# Editing an antibody against an Acinetobacter restriction-modification protein

Target sequence: MTKHWIGYHNVNKTKMSYRALPESVLYTNANGNPHAGDIVWVIEGVGNKSPKLYRLVDCFIVETMDTVIPLQFKGMKKRIIAKRSLMLPNLPINIEDLADKKLLEPLKQYLNTSPGMTGTTDKLPALEILLKMSSSTLD

Starting antibody Fv: VH: EVTLKESGPALVKPTQTLTLTCTFSGFSLSEPGIGVGWIRQPPGKALEWLANINNNDRKDYNPSLKNRLTISKDTSKNQVVLTMTNMDPVDTATYYCARITRRGMDVWGQGTMVTVSS VL: DIQMTQSPSSLSASVGDRVTITCLASEDVYNVLAWYQQKPGKAPKLLIYAASNLHSGVPSRFSGSGSGTDYTLTISSLQPEDFATYYCQQGEYYPVTFGGGTKVEIK

Predicted starting complex, target first:
């Protein structure tokens, strides 16, 4: 069974948006170790003020993981490399666009703590709806 | 080879609804990470983004044109359709469709000129 | 909305010149910045994505740089086919917005 993971891209630390990366990849200090074929959901927060603008910015299938860290990401410990992305070209999805705020609560709790790489069981319903919010964008 | 082509009327009267069709080949909107967008350019002016649609049927619209735009797709025909209501002479522009990937709007159609006048 | 201000609005240059075009965003766009080339009567073509990455098939004389609010397109040695209008575009925030363009003309 495919395992789902959530990870955080730190814009303030990297000084660049996740979507400015030329490929789907996550650089992280988090302890989780996704396997090939697993799914990684990437959230980022933008802005210097609380609360940050939190956005779903990628959903990708894992190819592999290594420790090759470019200079602009020094301080990160590992790189999770995508086989392919499941999202349209990084146009971000604001998590607050989710109408059902009860489904959003586990994701907000993750973001209100020191977010790491973790399993997504209680967050997956919100993430899947956010990815598929296409027919209601006019509302 | 990836191509896109815009089709629709060259002349529209004020208040009428414009319907534009983007017909493409060399890719499918059933592919993950692929979208199609619409951009317009008034004569001698800058580009203005209108709307996007992706493989998962996610739609995004320029909020300055909200309530006037509708985007849809027919994946079996390799088509994306844009409808814009209540046309006005200020909407006179060349209308482009473009493929959207992670790298942006990487292939554009040739554009179609739409003039709005009495 | 994020305003994208290009300068200069036009410039004249000779073949072989180094040309620099700037794009200022009204807020940090965190390198989610593209550059397009448009020749008269033609659709735009993507040159640079994510501030500094060359799109497939784009000559290496084109380069992009910058961060934060300040971005630059450089043509290291201008060629006759480079006379065109250049646009920057940010994709960090909705709505996606373009700069006003920079027309590069032969001197």
């Amino acid at each position: 069974m495919t395992k789902h993971w959530i990870g955080y891209h730190n814009v303030n630390k990297t000084k660049m948006s996740y979507r400015a990366l030329p490929e789907s990849v996550l650089y992280t200090n988090a302890n989780g170790n996704p396997h090939a074929g697993d799914i990684v959901w990437v959230i980022e927060g933008v802005g210097n003020k609380s609360p940050k603008l939190y956005r779903l910015v990628d959903c990708f299938i894992v190819e592999t993981m290594d420790t090759v860290i470019p200079l602009q990401f020094k301080g990160m410990k590992k790189r999770i490399i995508a086989k392919r992305s499941l999202m349209l070209p990084n146009l971000p999805i604001n998590i607050e666009d989710l109408a059902d705020k009860k489904l959003l609560e586990p994701l907000k709790q993750y973001l209100n703590t020191s977010p790491g790489m973790t399993g997504t069981t209680d967050k997956l319903p919100a993430l899947e709806i956010l990815l598929k919010m296409s027919s209601s964008t006019l509302d | 080879e990836v191509t896109l082509k815009e089709s629709g009327p060259a002349l529209v009267k004020p208040t009428q609804t414009l319907t534009l069709t983007c017909t493409f080949s060399g890719f499918s909107l059933s592919e993950p990470g692929i979208g199609v967008g619409w951009i317009r350019q008034p004569p001698g002016k800058a580009l203005e983004w209108l709307a996007n649609i992706n493989n998962n049927d996610r739609k995004d619209y320029n909020p300055s044109l909200k309530n006037r735009l509708t985007i849809s797709k027919d994946t079996s025909k390799n088509q994306v359709v844009l409808t814009m209501t209540n046309m006005d002479p200020v909407d006179t522009a060349t209308y482009y469709c473009a493929r959207i990937t992670r790298r942006g709007m990487d292939v554009w159609g040739q554009g179609t000129m739409v003039t709005v006048s009495s | 909305d994020i305003q994208m201000t290009q300068s200069p609005s036009s410039l004249s240059a000779s073949v072989g010149d180094r040309v620099t075009i700037t794009c200022l965003a009204s807020e940090d766009v965190y390198n989610v910045l593209a550059w397009y080339q448009q020749k008269p009567g033609k659709a735009p073509k993507l040159l640079i994505y994510a501030a500094s990455n060359l799109h497939s098939g784009v000559p290496s004389r084109f380069s992009g740089s910058g961060s934060g609010t300040d971005y630059t397109l450089t043509i290291s040695s201008l060629q006759p086919e480079d006379f065109a209008t250049y646009y920057c575009q940010q994709g960090e925030y909705y709505p996606v917005t373009f700069g006003g363009g920079t027309k590069v003309e032969i001197k």

The target is an Acinetobacter type I restriction-modification DNA specificity domain-containing protein. The site includes target Met16 to Ser24, strand residues around Val46 and Arg55, a largely hydrophobic loop from Leu86 to Ile93, and the region around Ser135.

HC and LC mark the antibody's heavy and light chains, and every chain is numbered sequentially. All structures and outcomes here are model predictions, untested by experiment.

## 1. HC Asn52Ser

HC Asn52, in CDR-H2, rests against target Leu91. What does a shorter serine do?

It is predicted to weaken binding, so the parent sequence stays. Serine only grazes target Asn90 and is probably too short to cover the leucine.

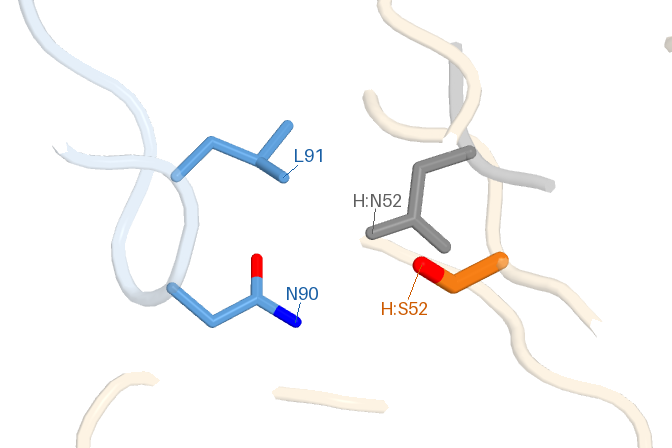
HC Asn52Ser near target Asn90 and Leu91, with the old side chain gray, the new one orange and the target blue. Throughout, dashed lines are the polar contacts of just the one model drawn; the text goes by what most predictions agree on, which may be fewer bonds.

## 2. HC Thr101Ile

HC Thr101, in CDR-H3, has no lasting target contact. Does isoleucine make a difference?

Predicted affinity is higher, and this mutant becomes the parent sequence. Isoleucine merely brushes target Pro89, but the antibody shifts, bringing HC Asn56 and HC Arg58 against target Ser135, and the arginine against target Leu138. The benefit may therefore be indirect.

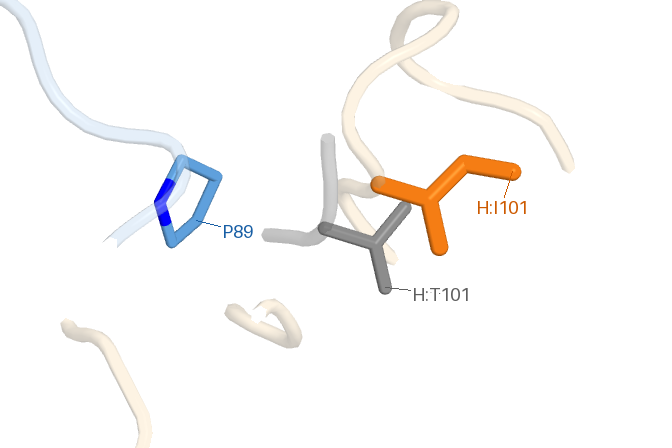
HC Thr101Ile beside target Pro89.

## 3. HC Lys59Thr

HC Lys59, in CDR-H2, skims target Ser136 to Leu138. How does threonine compare?

Predicted affinity is about the same, and lysine stays. A backbone-to-backbone hydrogen bond forms with target Ser136 while HC Arg58 leaves target Leu138, perhaps an even trade.

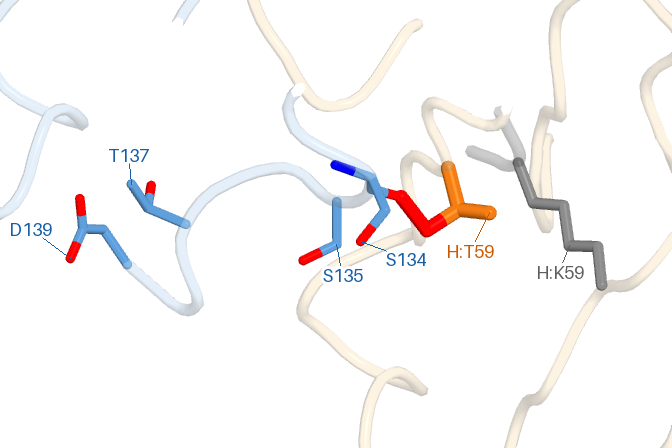
HC Lys59Thr with target Ser134, Ser135, Thr137 and Asp139.

## 4. LC Val32Glu and LC Asn53Ala

LC Val32, in CDR-L1, lies against target Arg19 and Ala20, while LC Asn53, in CDR-L2, makes no stable contact. What follows from glutamate and alanine?

The mutant comes out far behind in the prediction and is dropped. No reliable bound structure emerges. Burying a charge in valine's place could be costly even near an arginine, but the edits are not tested separately.

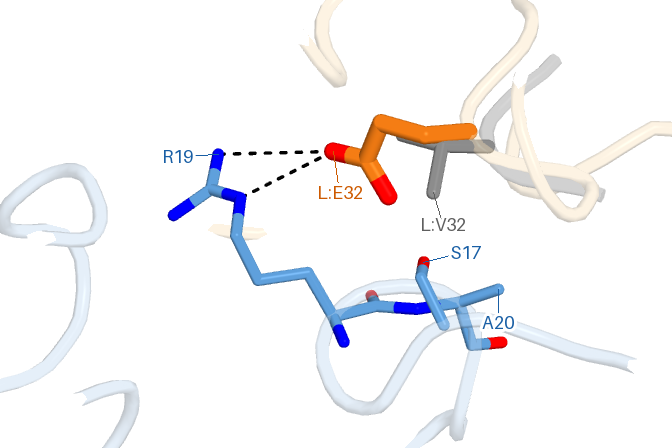
LC Val32Glu with target Ser17, Arg19 and Ala20.

## 5. HC Asn54Ser

HC Asn54, in CDR-H2, touches target Leu88 and hydrogen-bonds to target Asn90. How does serine fare?

The prediction is roughly level, leaving the parent sequence unchanged. Serine keeps only the leucine contact, and HC Arg58 leaves target Leu138. The hydrogen bond seems to add little, perhaps because water can replace it.

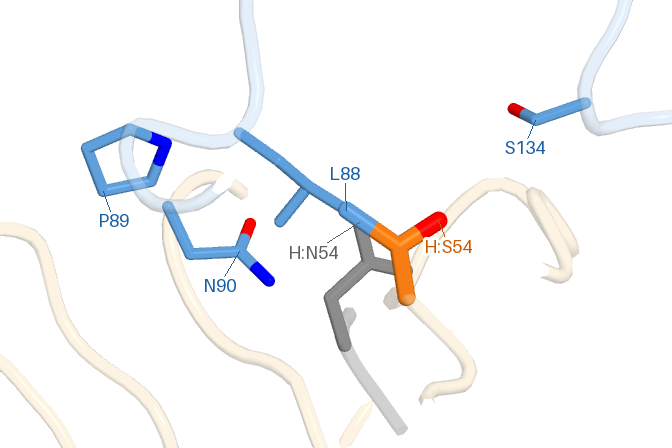
HC Asn54Ser with target Leu88, Pro89 and Asn90.

## 6. LC Asn53Lys

LC Asn53 has no regular partner on the target. What does a positive charge do here?

Predicted binding hardly changes, and the edit is not kept. Some contacts rearrange elsewhere, but lysine finds no partner either, suggesting a peripheral position.

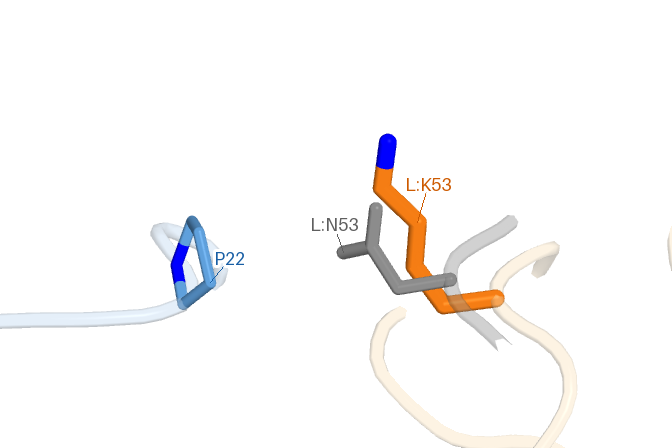
LC Asn53Lys with target Pro22.

## 7. LC Tyr93Trp

LC Tyr93, in CDR-L3, lightly contacts target Val46 and Leu91. What happens with a larger ring system?

Tryptophan is predicted to strengthen binding and joins the parent sequence. It settles against target Val46 and Leu53, probably burying more hydrophobic surface. The antibody also shifts, and among the contact changes, HC Arg102 gains a salt bridge with target Asp58.

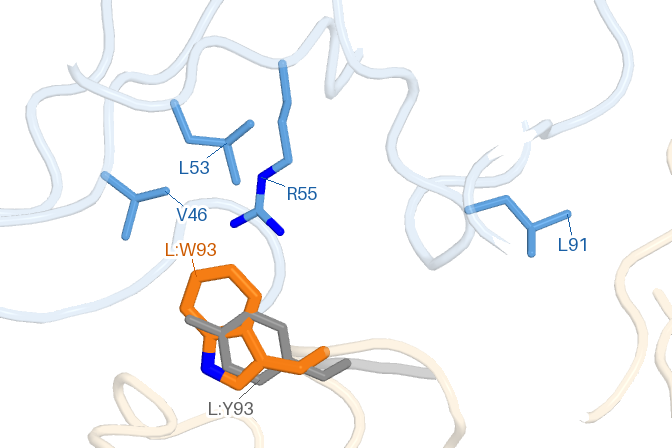
LC Tyr93Trp with target Val46, Leu53, Arg55 and Leu91.

## 8. HC Arg102Leu

HC Arg102, in CDR-H3, pairs with target Asp58, hydrogen-bonds to the backbone of target Tyr18 and Leu21, and touches target Glu23 and Pro89. How does leucine compare?

Predicted affinity is far lower, so arginine stays. The mutant cannot be placed with confidence. Leucine's side chain offers neither charge nor hydrogen bonds, which likely explains the loss.

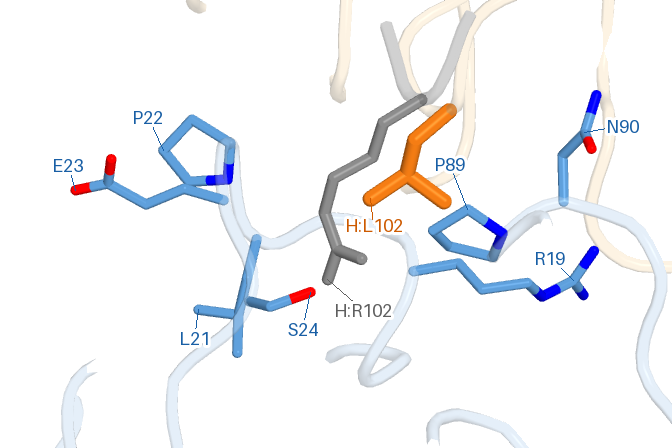
HC Arg102Leu laid onto the earlier pose, with target Leu21, Glu23, Ser24 and Pro89.

## 9. LC Asn31Asp and LC Glu92Met

LC Asn31, in CDR-L1, grazes target Lys15, Met16 and Ala20. LC Glu92, in CDR-L3, forms salt bridges with target Arg19 and Arg55, hydrogen-bonds to target Ser17 and sits near target Glu44. What do aspartate and methionine bring?

The pair comes out ahead in the prediction, and both enter the parent sequence. Aspartate rests on target Met16. Methionine lies against target Ser17, Val46 and Arg55, its backbone still bonding to both arginines. Added packing and less repulsion from target Glu44 may outweigh the lost salt bridges, though this mutant alone cannot credit either edit.

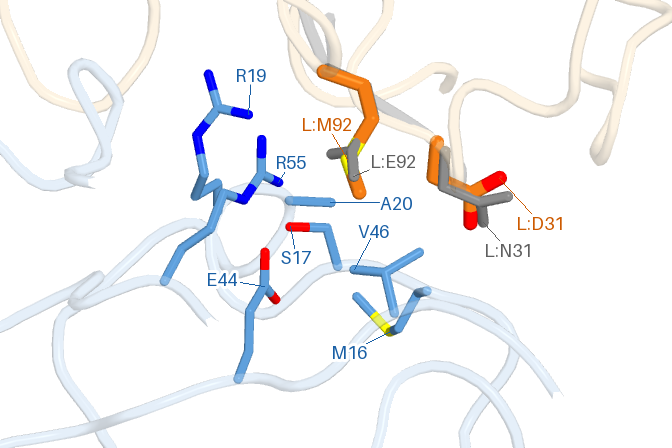
LC Glu92Met and LC Asn31Asp with target Met16, Arg19, Glu44, Val46 and Arg55.

## 10. HC Pro32Glu and HC Arg102Phe

HC Pro32, in CDR-H1, touches target Leu86. The network around HC Arg102 now also includes target Ser24 and Asn90. What do glutamate and phenylalanine do?

They are predicted to weaken binding greatly, and neither is kept. No dependable pose results. As with leucine, losing arginine's polar bonds is a plausible cause, though a charge beside target Leu86 may contribute.

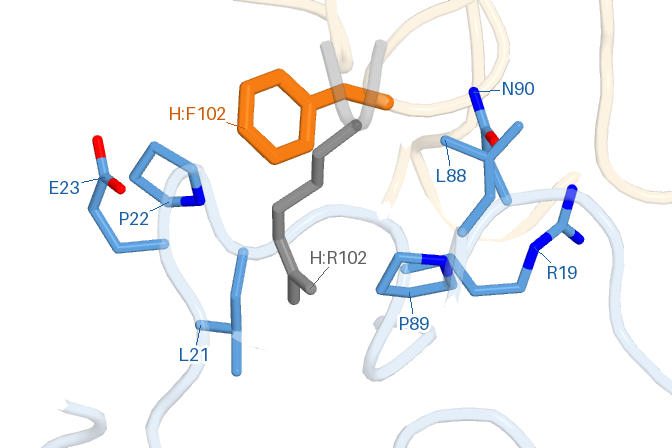
HC Arg102Phe laid onto the earlier pose, with target Leu21, Glu23, Pro89 and Asn90.

## 11. HC Asp60Asn and LC Tyr30Trp

HC Asp60, in CDR-H2, skims target Leu91 and Ser135. LC Tyr30, in CDR-L1, nestles among target Val11, Met16, Ser17 and Val46, bonding backbone to backbone with the serine. How do asparagine and tryptophan fare?

Predicted affinity is much lower, and the parent sequence stands. Tryptophan retains only target Val46, while asparagine grazes target Asn90 and Ser135. The antibody shifts, losing HC contacts with target Leu86 and Leu88. The larger ring may fit poorly, but its effect is not isolated.

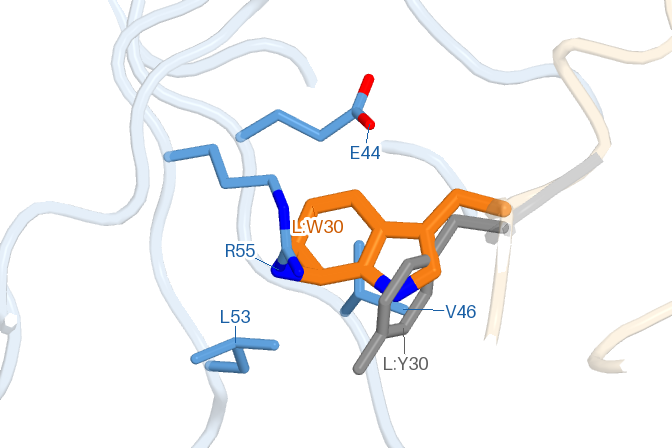
LC Tyr30Trp with target Glu44, Val46, Leu53 and Arg55, the old binder laid onto the new pose.

## 12. LC Met92Glu

LC Met92 contacts target Ser17, Val46 and Arg55. What if glutamate returns while LC Asp31 remains?

The mutant comes out behind in the prediction, so methionine stays. The salt bridges return, but so does the like charge near target Glu44, and the target Val46 contact disappears. This isolates a benefit from methionine and suggests that neutral packing suits this mixed-charge patch.

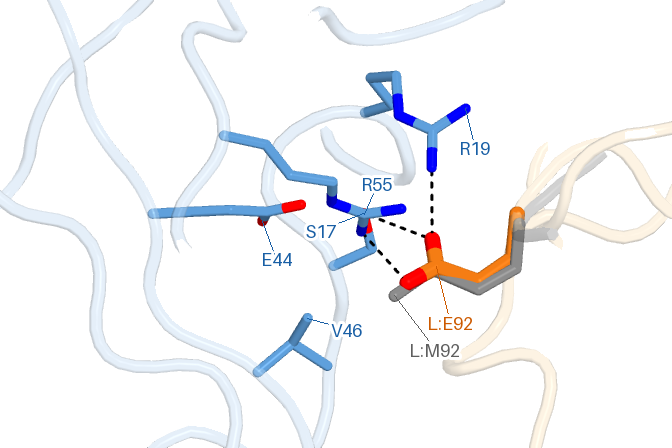
LC Met92Glu with target Ser17, Arg19, Glu44, Val46 and Arg55.

## 13. HC Lys59Asn and HC Ile100Tyr

HC Lys59 now bonds through its backbone to target Ser135, and HC Ile100, in CDR-H3, leans on target Leu88. What follows from asparagine and tyrosine?

Together they are predicted to weaken binding and are discarded. Asparagine only brushes target Ser134, and tyrosine target Pro89 and Asn90. HC Asn56 also loses its bond to the target Leu86 backbone. Either edit could be responsible.

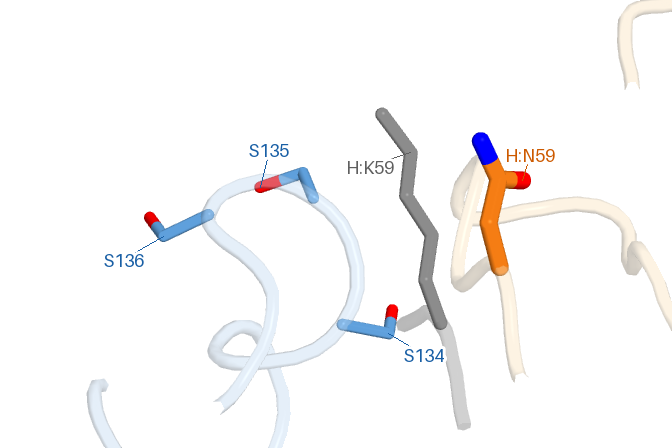
HC Lys59Asn with target Ser134, Ser135 and Ser136.

## 14. HC Gly35Tyr

HC Gly35, in CDR-H1, just reaches target Leu88. What does adding an aromatic side chain do?

Predicted affinity is far lower, so glycine remains. Tyrosine does contact target Leu88, but HC Asn54 loses that contact, and HC Asn56 and HC Lys59 lose hydrogen bonds to the target backbone. The bulk probably displaces CDR-H2.

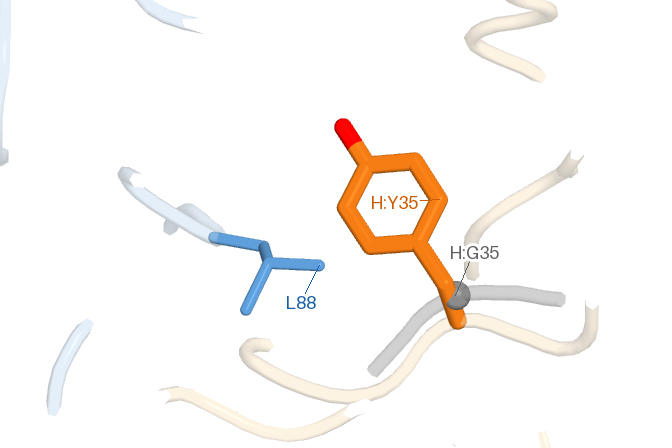
HC Gly35Tyr beside target Leu88.

## 15. HC Arg103Gln

HC Arg103, in CDR-H3, forms a salt bridge with target Glu23 and bonds to the target Pro22 backbone. How does neutral glutamine compare?

The prediction is about even, and the parent sequence is retained. Glutamine only grazes the proline, while CDR-H2 trades contacts at target Leu86 and Leu88 for target Lys132 and Ser134. The salt bridge may be worth little, or the rearrangement may compensate.

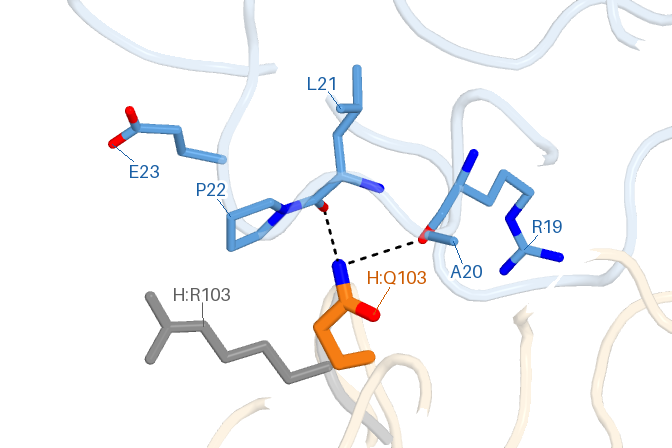
HC Arg103Gln with target Arg19 through Glu23.

## The resulting design

The best design carries HC Thr101Ile, LC Asn31Asp, LC Glu92Met and LC Tyr93Trp. Its predicted affinity is far higher than the starting antibody's, and its interface is modelled with confidence.

Final sequence: VH: EVTLKESGPALVKPTQTLTLTCTFSGFSLSEPGIGVGWIRQPPGKALEWLANINNNDRKDYNPSLKNRLTISKDTSKNQVVLTMTNMDPVDTATYYCARIIRRGMDVWGQGTMVTVSS VL: DIQMTQSPSSLSASVGDRVTITCLASEDVYDVLAWYQQKPGKAPKLLIYAASNLHSGVPSRFSGSGSGTDYTLTISSLQPEDFATYYCQQGMWYPVTFGGGTKVEIK

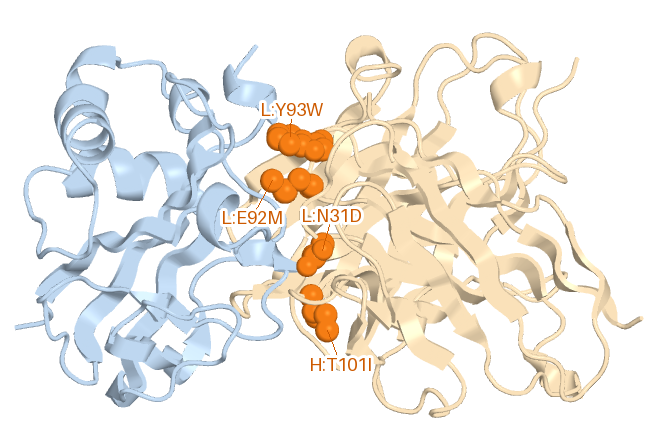
The final complex, with the target pale blue, the binder pale orange and side chains that differ from the start as orange spheres.

## What this target wants from a binder

The predictions favor arginine at HC 102, where it reaches target Asp58 and the backbone of target Tyr18 and Leu21. Around target Val46, they favor hydrophobic packing from LC Met92 and LC Trp93. Isoleucine is preferred to threonine at HC 101, perhaps for its effect on the pose, and asparagine to serine at HC 52. LC Tyr30, LC Val32 and HC Ile100 also seem worth keeping, though that evidence comes from paired edits.

The predictions disfavor hydrophobic replacements at HC 102, a bulky ring at HC 35 and a negative charge at LC 92. They tolerate the single edits tried at HC 54, HC 59, HC 103 and LC 53, so a modelled hydrogen bond or salt bridge does not by itself make a residue essential.